# Nanobody substitutions at the surface of a YlbF family regulator

The target was a YlbF family regulator from Halanaerobium. Its binding site was mostly helical, mixing aromatic and aliphatic side chains with glutamates and glutamines.

Target sequence: MSKISEKAQELGQLLINSEEYLKMEKAEESLENDEKAVEMLNNFEEKQQEFANDRSNQELRTELQSLQKEMLKNDKINNYFQTQQQFGKLMDTINHEISHILNPDQGCCSSDEGCCS

Starting nanobody (VHH): QVQLVESGGGLVQVGGSLRLSCVVSGSIRRFLSMGWYRQAPGKRREMVADINFLGITDYAGSVKGRFTISRDNAKKTSYLQMNNVKPEDTGVYYCRLGSGVPYWGQGTQVTVSS

A model of the two together, with the target as the first chain:
């Protein structure tokens, strides 16, 4: 096992024990145990499959948009979405720190959504 | 364990259409996001399209209105429908699964010819 590989494994252990990861896992479990939330997701998945088989169907498109809006109002679904976003930001920070060391003169990326956070 | 296999790449004429598929094998969480990134020669890998577990999509400005991402959770597959392709769309297209600790495919080449 190389020293780089050992440090990568150590980082992985820190990540799975991080507040961000644990909150995301708790939110996923809470979502899976909420019958109403799971029913909303199942209904959405069924409509997605119907739309995939009939992509010109505007009624199905409108139904999908409405279901998405309702899912975001559900506390368990919305919380899981938020924890995914927070863990994603942690991963972005790690990648940014590595990139800075490898390319110290590069600065922030040129992405439309800010790259330094 | 988890593998992502892209397919559907190839040569397409300017203004034409192409559909990319990404099939996920292995045991995966139900609620992962799926996405497509691309890399042109000499450029950084850039986001093209993303779809989360809620079906909410996000697109790069350069492809909005022309490309459509979709997913079929029963088949563990994401699709990228590329319409009205332009020379700027040439590159290697990579499938992505997950947002925090993502899995990546090996890529499929898309070449837009005039």
């Amino acid at each position: 096992m190389s020293k780089i590989s050992e440090k990568a494994q150590e980082l992985g252990q820190l990540l799975i024990n991080s507040e961000e990861y644990l909150k995301m896992e708790k939110a996923e479990e809470s979502l899976e145990n909420d019958e109403k939330a799971v029913e909303m997701l199942n209904n959405f998945e069924e409509k997605q499959q119907e739309f995939a088989n009939d992509r010109s169907n505007q009624e199905l498109r409108t139904e999908l948009q409405s279901l998405q809006k309702e899912m975001l109002k559900n506390d368990k679904i919305n919380n899981y979405f938020q924890t995914q976003q927070q863990f994603g930001k942690l991963m972005d920070t790690i990648n940014h720190e590595i990139s800075h060391i490898l390319n110290p003169d590069q600065g922030c990326c040129s992405s439309d959504e800010g790259c330094c956070s | 364990q988890v593998q992502l296999v892209e397919s559907g790449g190839g040569l397409v004429q300017v203004g034409g259409s192409l559909r990319l598929s990404c099939v996920v094998s292995g045991s995966i969480r139900r609620f992962l996001s799926m996405g497509w990134y691309r890399q042109a020669p000499g450029k950084r890998r850039e986001m093209v399209a993303d779809i989360n577990f809620l079906g909410i999509t996000d697109y790069a400005g350069s492809v909005k209105g022309r490309f459509t991402i979709s997913r079929d959770n029963a088949k563990k597959t994401s699709y990228l429908q590329m319409n009205n392709v332009k020379p700027e769309d040439t590159g290697v297209y990579y499938c992505r699964l997950g947002s925090g600790v993502p899995y990546w495919g090996q890529g499929t080449q898309v070449t837009v010819s005039s």

All structures and binding outcomes were computational estimates, and none was measured. Numbering is sequential along each chain and follows no antibody scheme. Each variant was built on and compared with the reference, the best design up to that point.

## G100→Y

This CDR3 substitution was predicted to be strongly beneficial. Glycine had only grazed target F87 and M91, whereas tyrosine packed against both and against G88, plausibly covering nonpolar surface that had lain open. Contacts also changed elsewhere: binder R71 gained a salt bridge to target E45, while binder N73 lost its hydrogen bond to that residue. The variant became the reference.

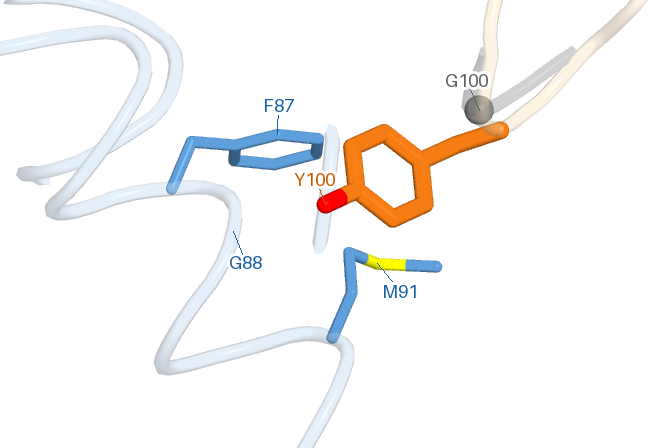
G100→Y beside target F87, G88 and M91 (blue), with the old side chain gray, the new one orange and the old binder laid onto the new pose. Each close-up shows one of several predicted models, with close polar atoms joined by dashes; the discussion ignores those that don't recur across predictions.

## L54→I + I56→M

The CDR2 pair came out ahead in the prediction and was carried forward. Like leucine, I54 lay against target L72 and F81 and made a backbone hydrogen bond to Q68. Position 56 traded a marginal contact with target Q68 for packing on F81. Flexible methionine suits aromatic rings and may explain the gain, although neither substitution was tested alone.

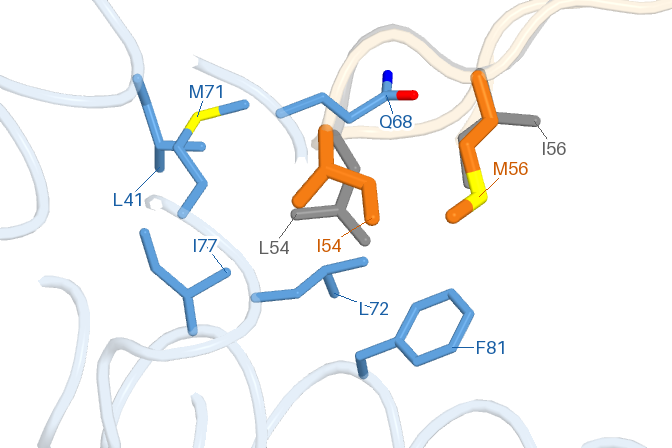
L54→I + I56→M near target Q68, L72 and F81.

## S33→L

This CDR1 substitution was predicted to be neutral, so the reference stayed. Neither serine nor leucine made lasting contact with the target, leaving the added hydrophobic bulk with no evident partner there.

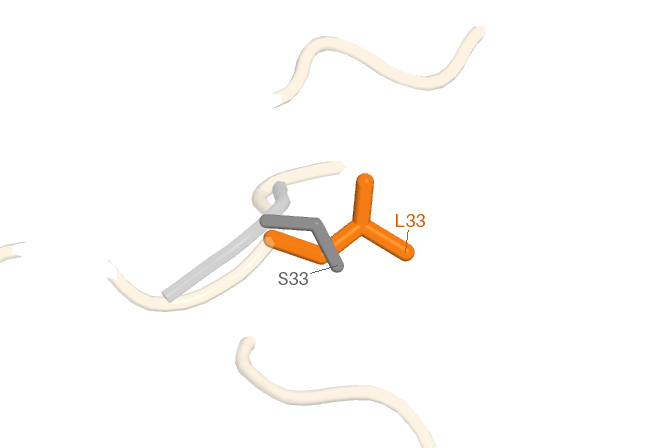
S33→L, with no target residue close enough to draw.

## Y100→P

Proline at this CDR3 position ranked lower and was dropped. It rested on target F87 and M91, where the reference tyrosine covered G88 and M91. Its smaller surface or constrained backbone may have cost more than was recovered elsewhere, including a salt bridge from binder R29 to target E25.

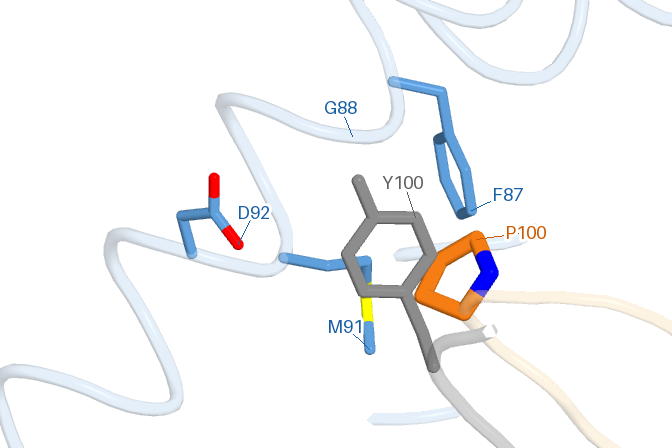
Y100→P with target F87, G88, M91 and D92.

## I28→V + R30→P + S33→L

These three CDR1 substitutions ranked far worse and gave no reliable pose. In the reference, R30 leaned on target E32, while binder I28 and S33 had no stable target contacts. Since S33→L had been neutral alone, the loss involved the other substitutions or the combination, perhaps through loop shape.

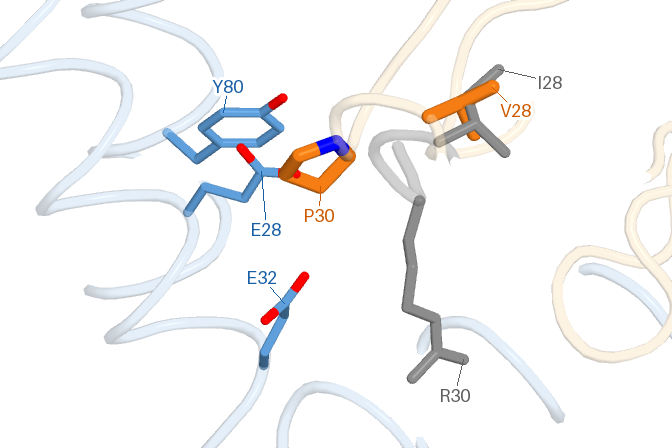
R30→P and I28→V laid onto the earlier design's pose, near target E28, E32 and Y80.

## Y100→G

Restoring glycine was predicted to be deleterious, and tyrosine stayed. Packing against target G88 and M91 dwindled to a glancing touch on M91, supporting the inference that this patch rewarded a side chain able to cover it.

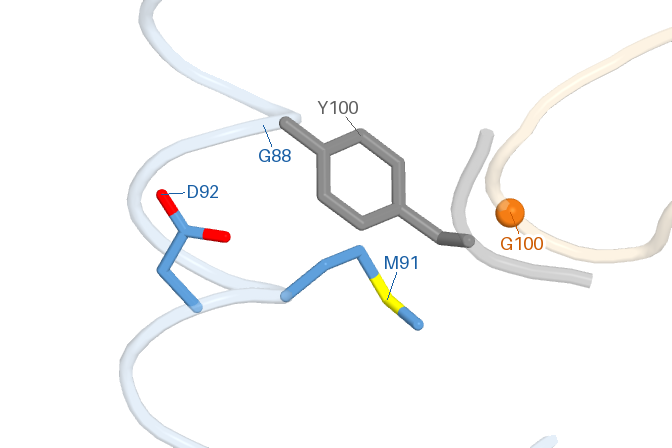
Y100→G beside target G88, M91 and D92.

## R30→P + L32→Q

This CDR1 pair came out far behind in the prediction. Position 30 lost its contact with target E32, and both new residues merely brushed target Y80. The pose shifted: despite some new contacts, binder F31 lost target E32, and binder F53 lost L31 and I77. Binder L32 had made no steady target contact, so it may have supported the loop from within.

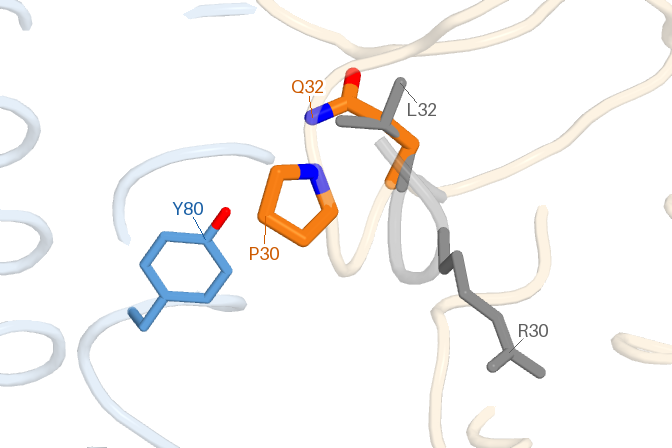
R30→P + L32→Q near target Y80, with the old binder laid onto the new pose.

## R30→L + F53→W

The variant ranked much lower and could not be placed confidently on the target. F53, in CDR2, had nestled among target L31, L41, I77, Y80, F81 and Q84. Tryptophan may have been too large for this mostly hydrophobic pocket, but its effect could not be separated from that of replacing R30 beside target E32.

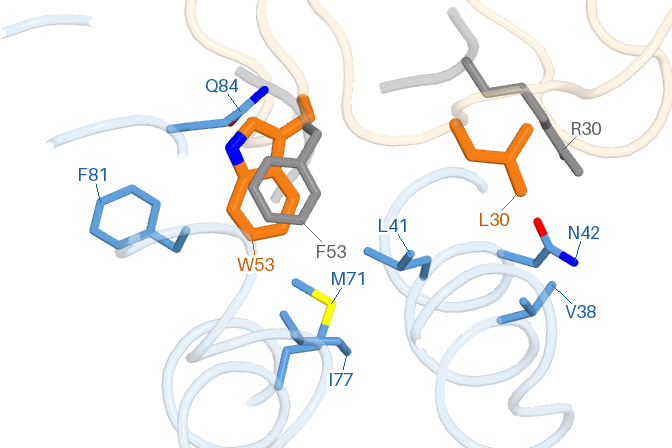
R30→L + F53→W with target residues including L41, N42, I77 and F81.

## R29→Y + R30→N + F53→M

Together these substitutions were predicted to be strongly deleterious, and no dependable pose emerged. They removed both CDR1 arginines from an acidic stretch, including the salt bridge from R29 to target E28, and replaced the F53 ring with a flexible chain. Lost charge pairing, poorer pocket filling or both could have been responsible.

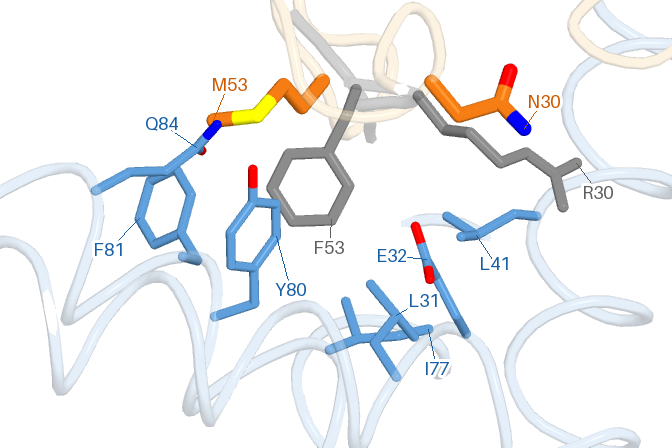
F53→M and R30→N laid onto the earlier design's pose, near target E32, L41, Y80 and F81.

## F31→M + G55→I + Y100→P

With one substitution in each CDR, the variant ranked far worse, and its placement was uncertain. Binder F31 had packed against target E28, L31, E32, L41 and Y80, and binder G55 had made a backbone hydrogen bond to Q48. Losing the ring or crowding the glycine position may have added to the penalty already seen for Y100→P.

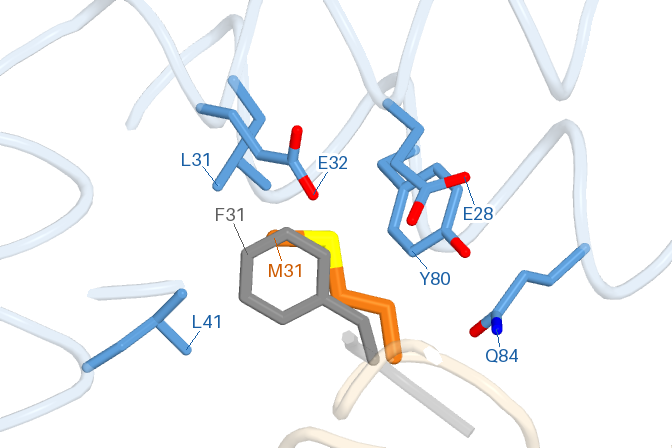
F31→M among target E28, L31, E32, L41, Y80 and Q84.

## Y100→D

Aspartate fell far behind the reference in the prediction. The binder took a different pose, with D100 against target F87 instead of G88 and M91. A short carboxylate is costly to remove from water, which probably made it a poor match for this nonpolar patch.

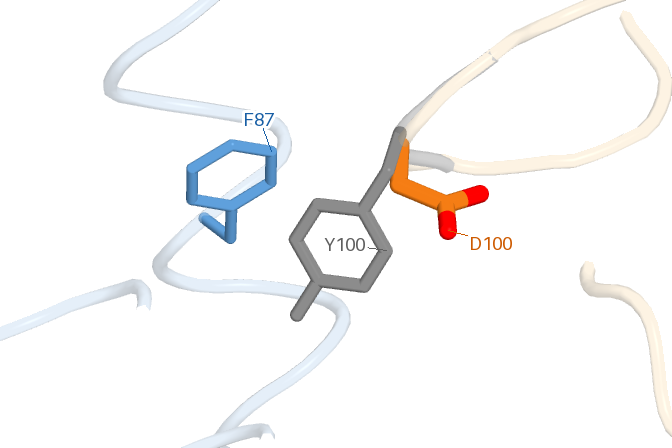
Y100→D beside target F87, with the old binder laid onto the new pose.

## F31→L + F53→Q

Replacing both phenylalanines ranked much lower and left no trustworthy pose. The two rings had shared target L31, L41 and Y80. Leucine offered less surface and glutamine brought a polar amide, so this hydrophobic cluster was probably disrupted, though each substitution's share was unknown.

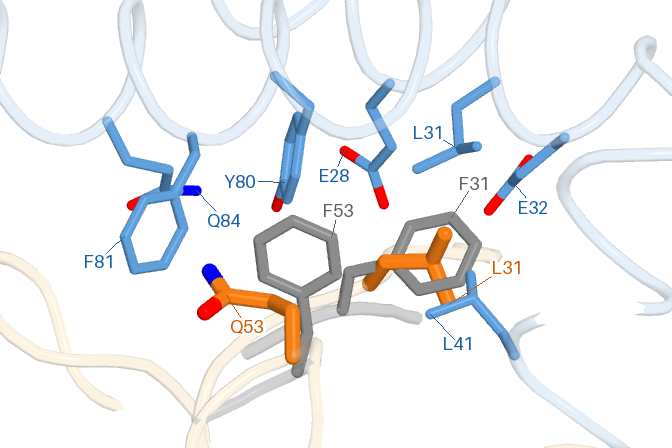
F31→L + F53→Q with target residues including L31, L41, Y80 and F81.

## R29→K + I54→L

This pair came out level in the prediction and was not kept. Lysine preserved the salt bridge to target E28. Leucine retained the contacts with target Q68, L72 and F81 and added I77. Keeping the charge at one position and the aliphatic bulk at the other apparently sufficed.

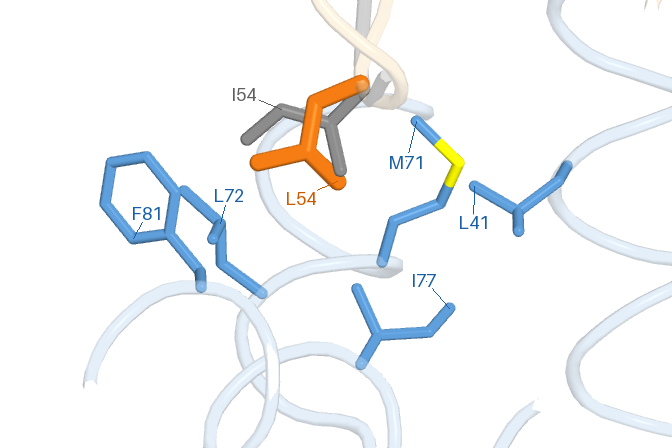
I54→L near target L41, M71, L72, I77 and F81.

## R30→K + Y100→T

The variant ranked about the same, leaving the reference unchanged. K30 still lay against target E32 and added a backbone hydrogen bond to E28, while T100 packed on target F87 and M91. Threonine may have been an adequate replacement for tyrosine, or lysine may have offset a loss.

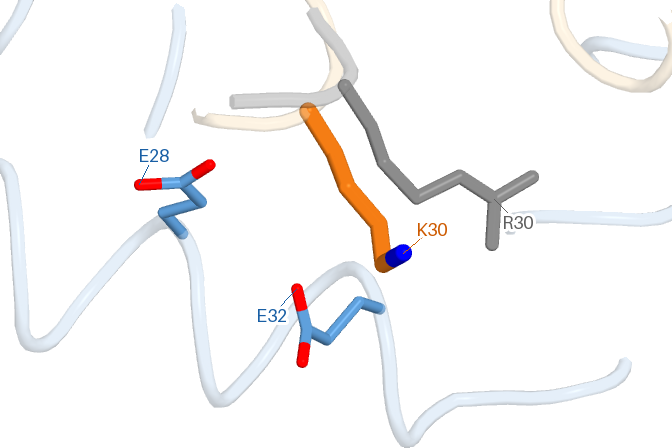
R30→K beside target E28 and E32.

## I54→Y

Tyrosine at this CDR2 position was predicted to be highly deleterious, with no well-defined pose. Isoleucine and leucine had both fitted against target L72 and F81 while keeping the backbone hydrogen bond to Q68. That space probably could not accommodate a larger ring with a polar tip.

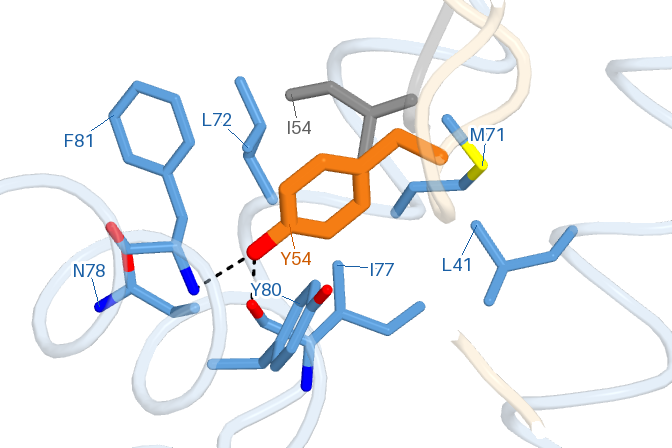
I54→Y with target residues including M71, L72, I77 and F81.

## I28→V + R30→P + S99→E

This combination ranked higher and became the reference. P30 packed against target E28 as well as E32, while binder positions 28 and 99 (CDR3) made no persistent target contact before or after. Proline may have steadied CDR1, yet the same I28→V + R30→P pair had ranked far worse alongside S33→L. The contacts did not explain the difference, and no single substitution could be credited.

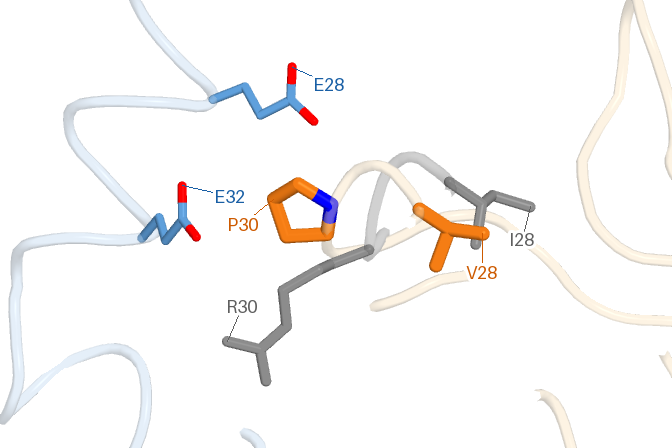
R30→P and I28→V beside target E28 and E32.

## Final design

The best design carried I28→V + R30→P + L54→I + I56→M + S99→E + G100→Y. It ranked far better than the start, and its interface was predicted with confidence.

Final sequence: QVQLVESGGGLVQVGGSLRLSCVVSGSVRPFLSMGWYRQAPGKRREMVADINFIGMTDYAGSVKGRFTISRDNAKKTSYLQMNNVKPEDTGVYYCRLGEYVPYWGQGTQVTVSS

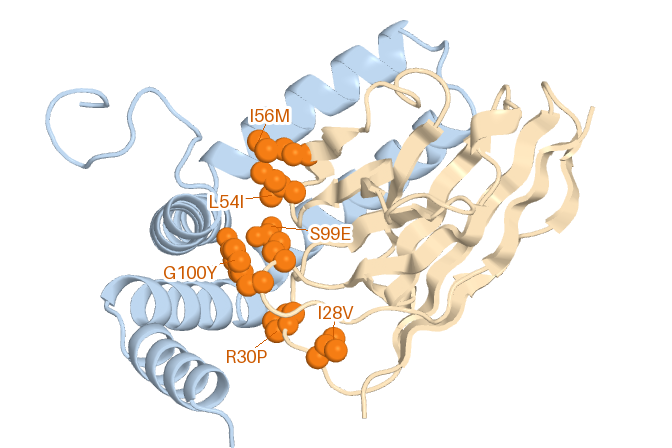
The final complex, with the target pale blue, the binder pale orange and side chains that differ from the start as orange spheres.

## What the predictions favored

The predictions favored a hydrophobic core of binder F31 and F53 against target L31, L41 and Y80, with F53 also reaching I77 and F81. Beside it, the better designs had isoleucine or leucine at 54, glycine at 55 and methionine at 56. Position 100 did well with an uncharged side chain covering the patch around target M91: tyrosine had the clearest support, and threonine was tolerated together with K30.

Polar contacts surrounded this core. Arginine or lysine at binder position 29 paired with target E28. In the final model, framework R71 and N73 engaged target E45, and framework T68 met target R55, although these positions were never varied.

The predictions disfavored tyrosine at 54, glycine, proline and especially aspartate at 100, and every combination that replaced F31 or F53. Proline at 30 appeared in both the best design and two much poorer ones, so it was favored only in the company of V28 and E99.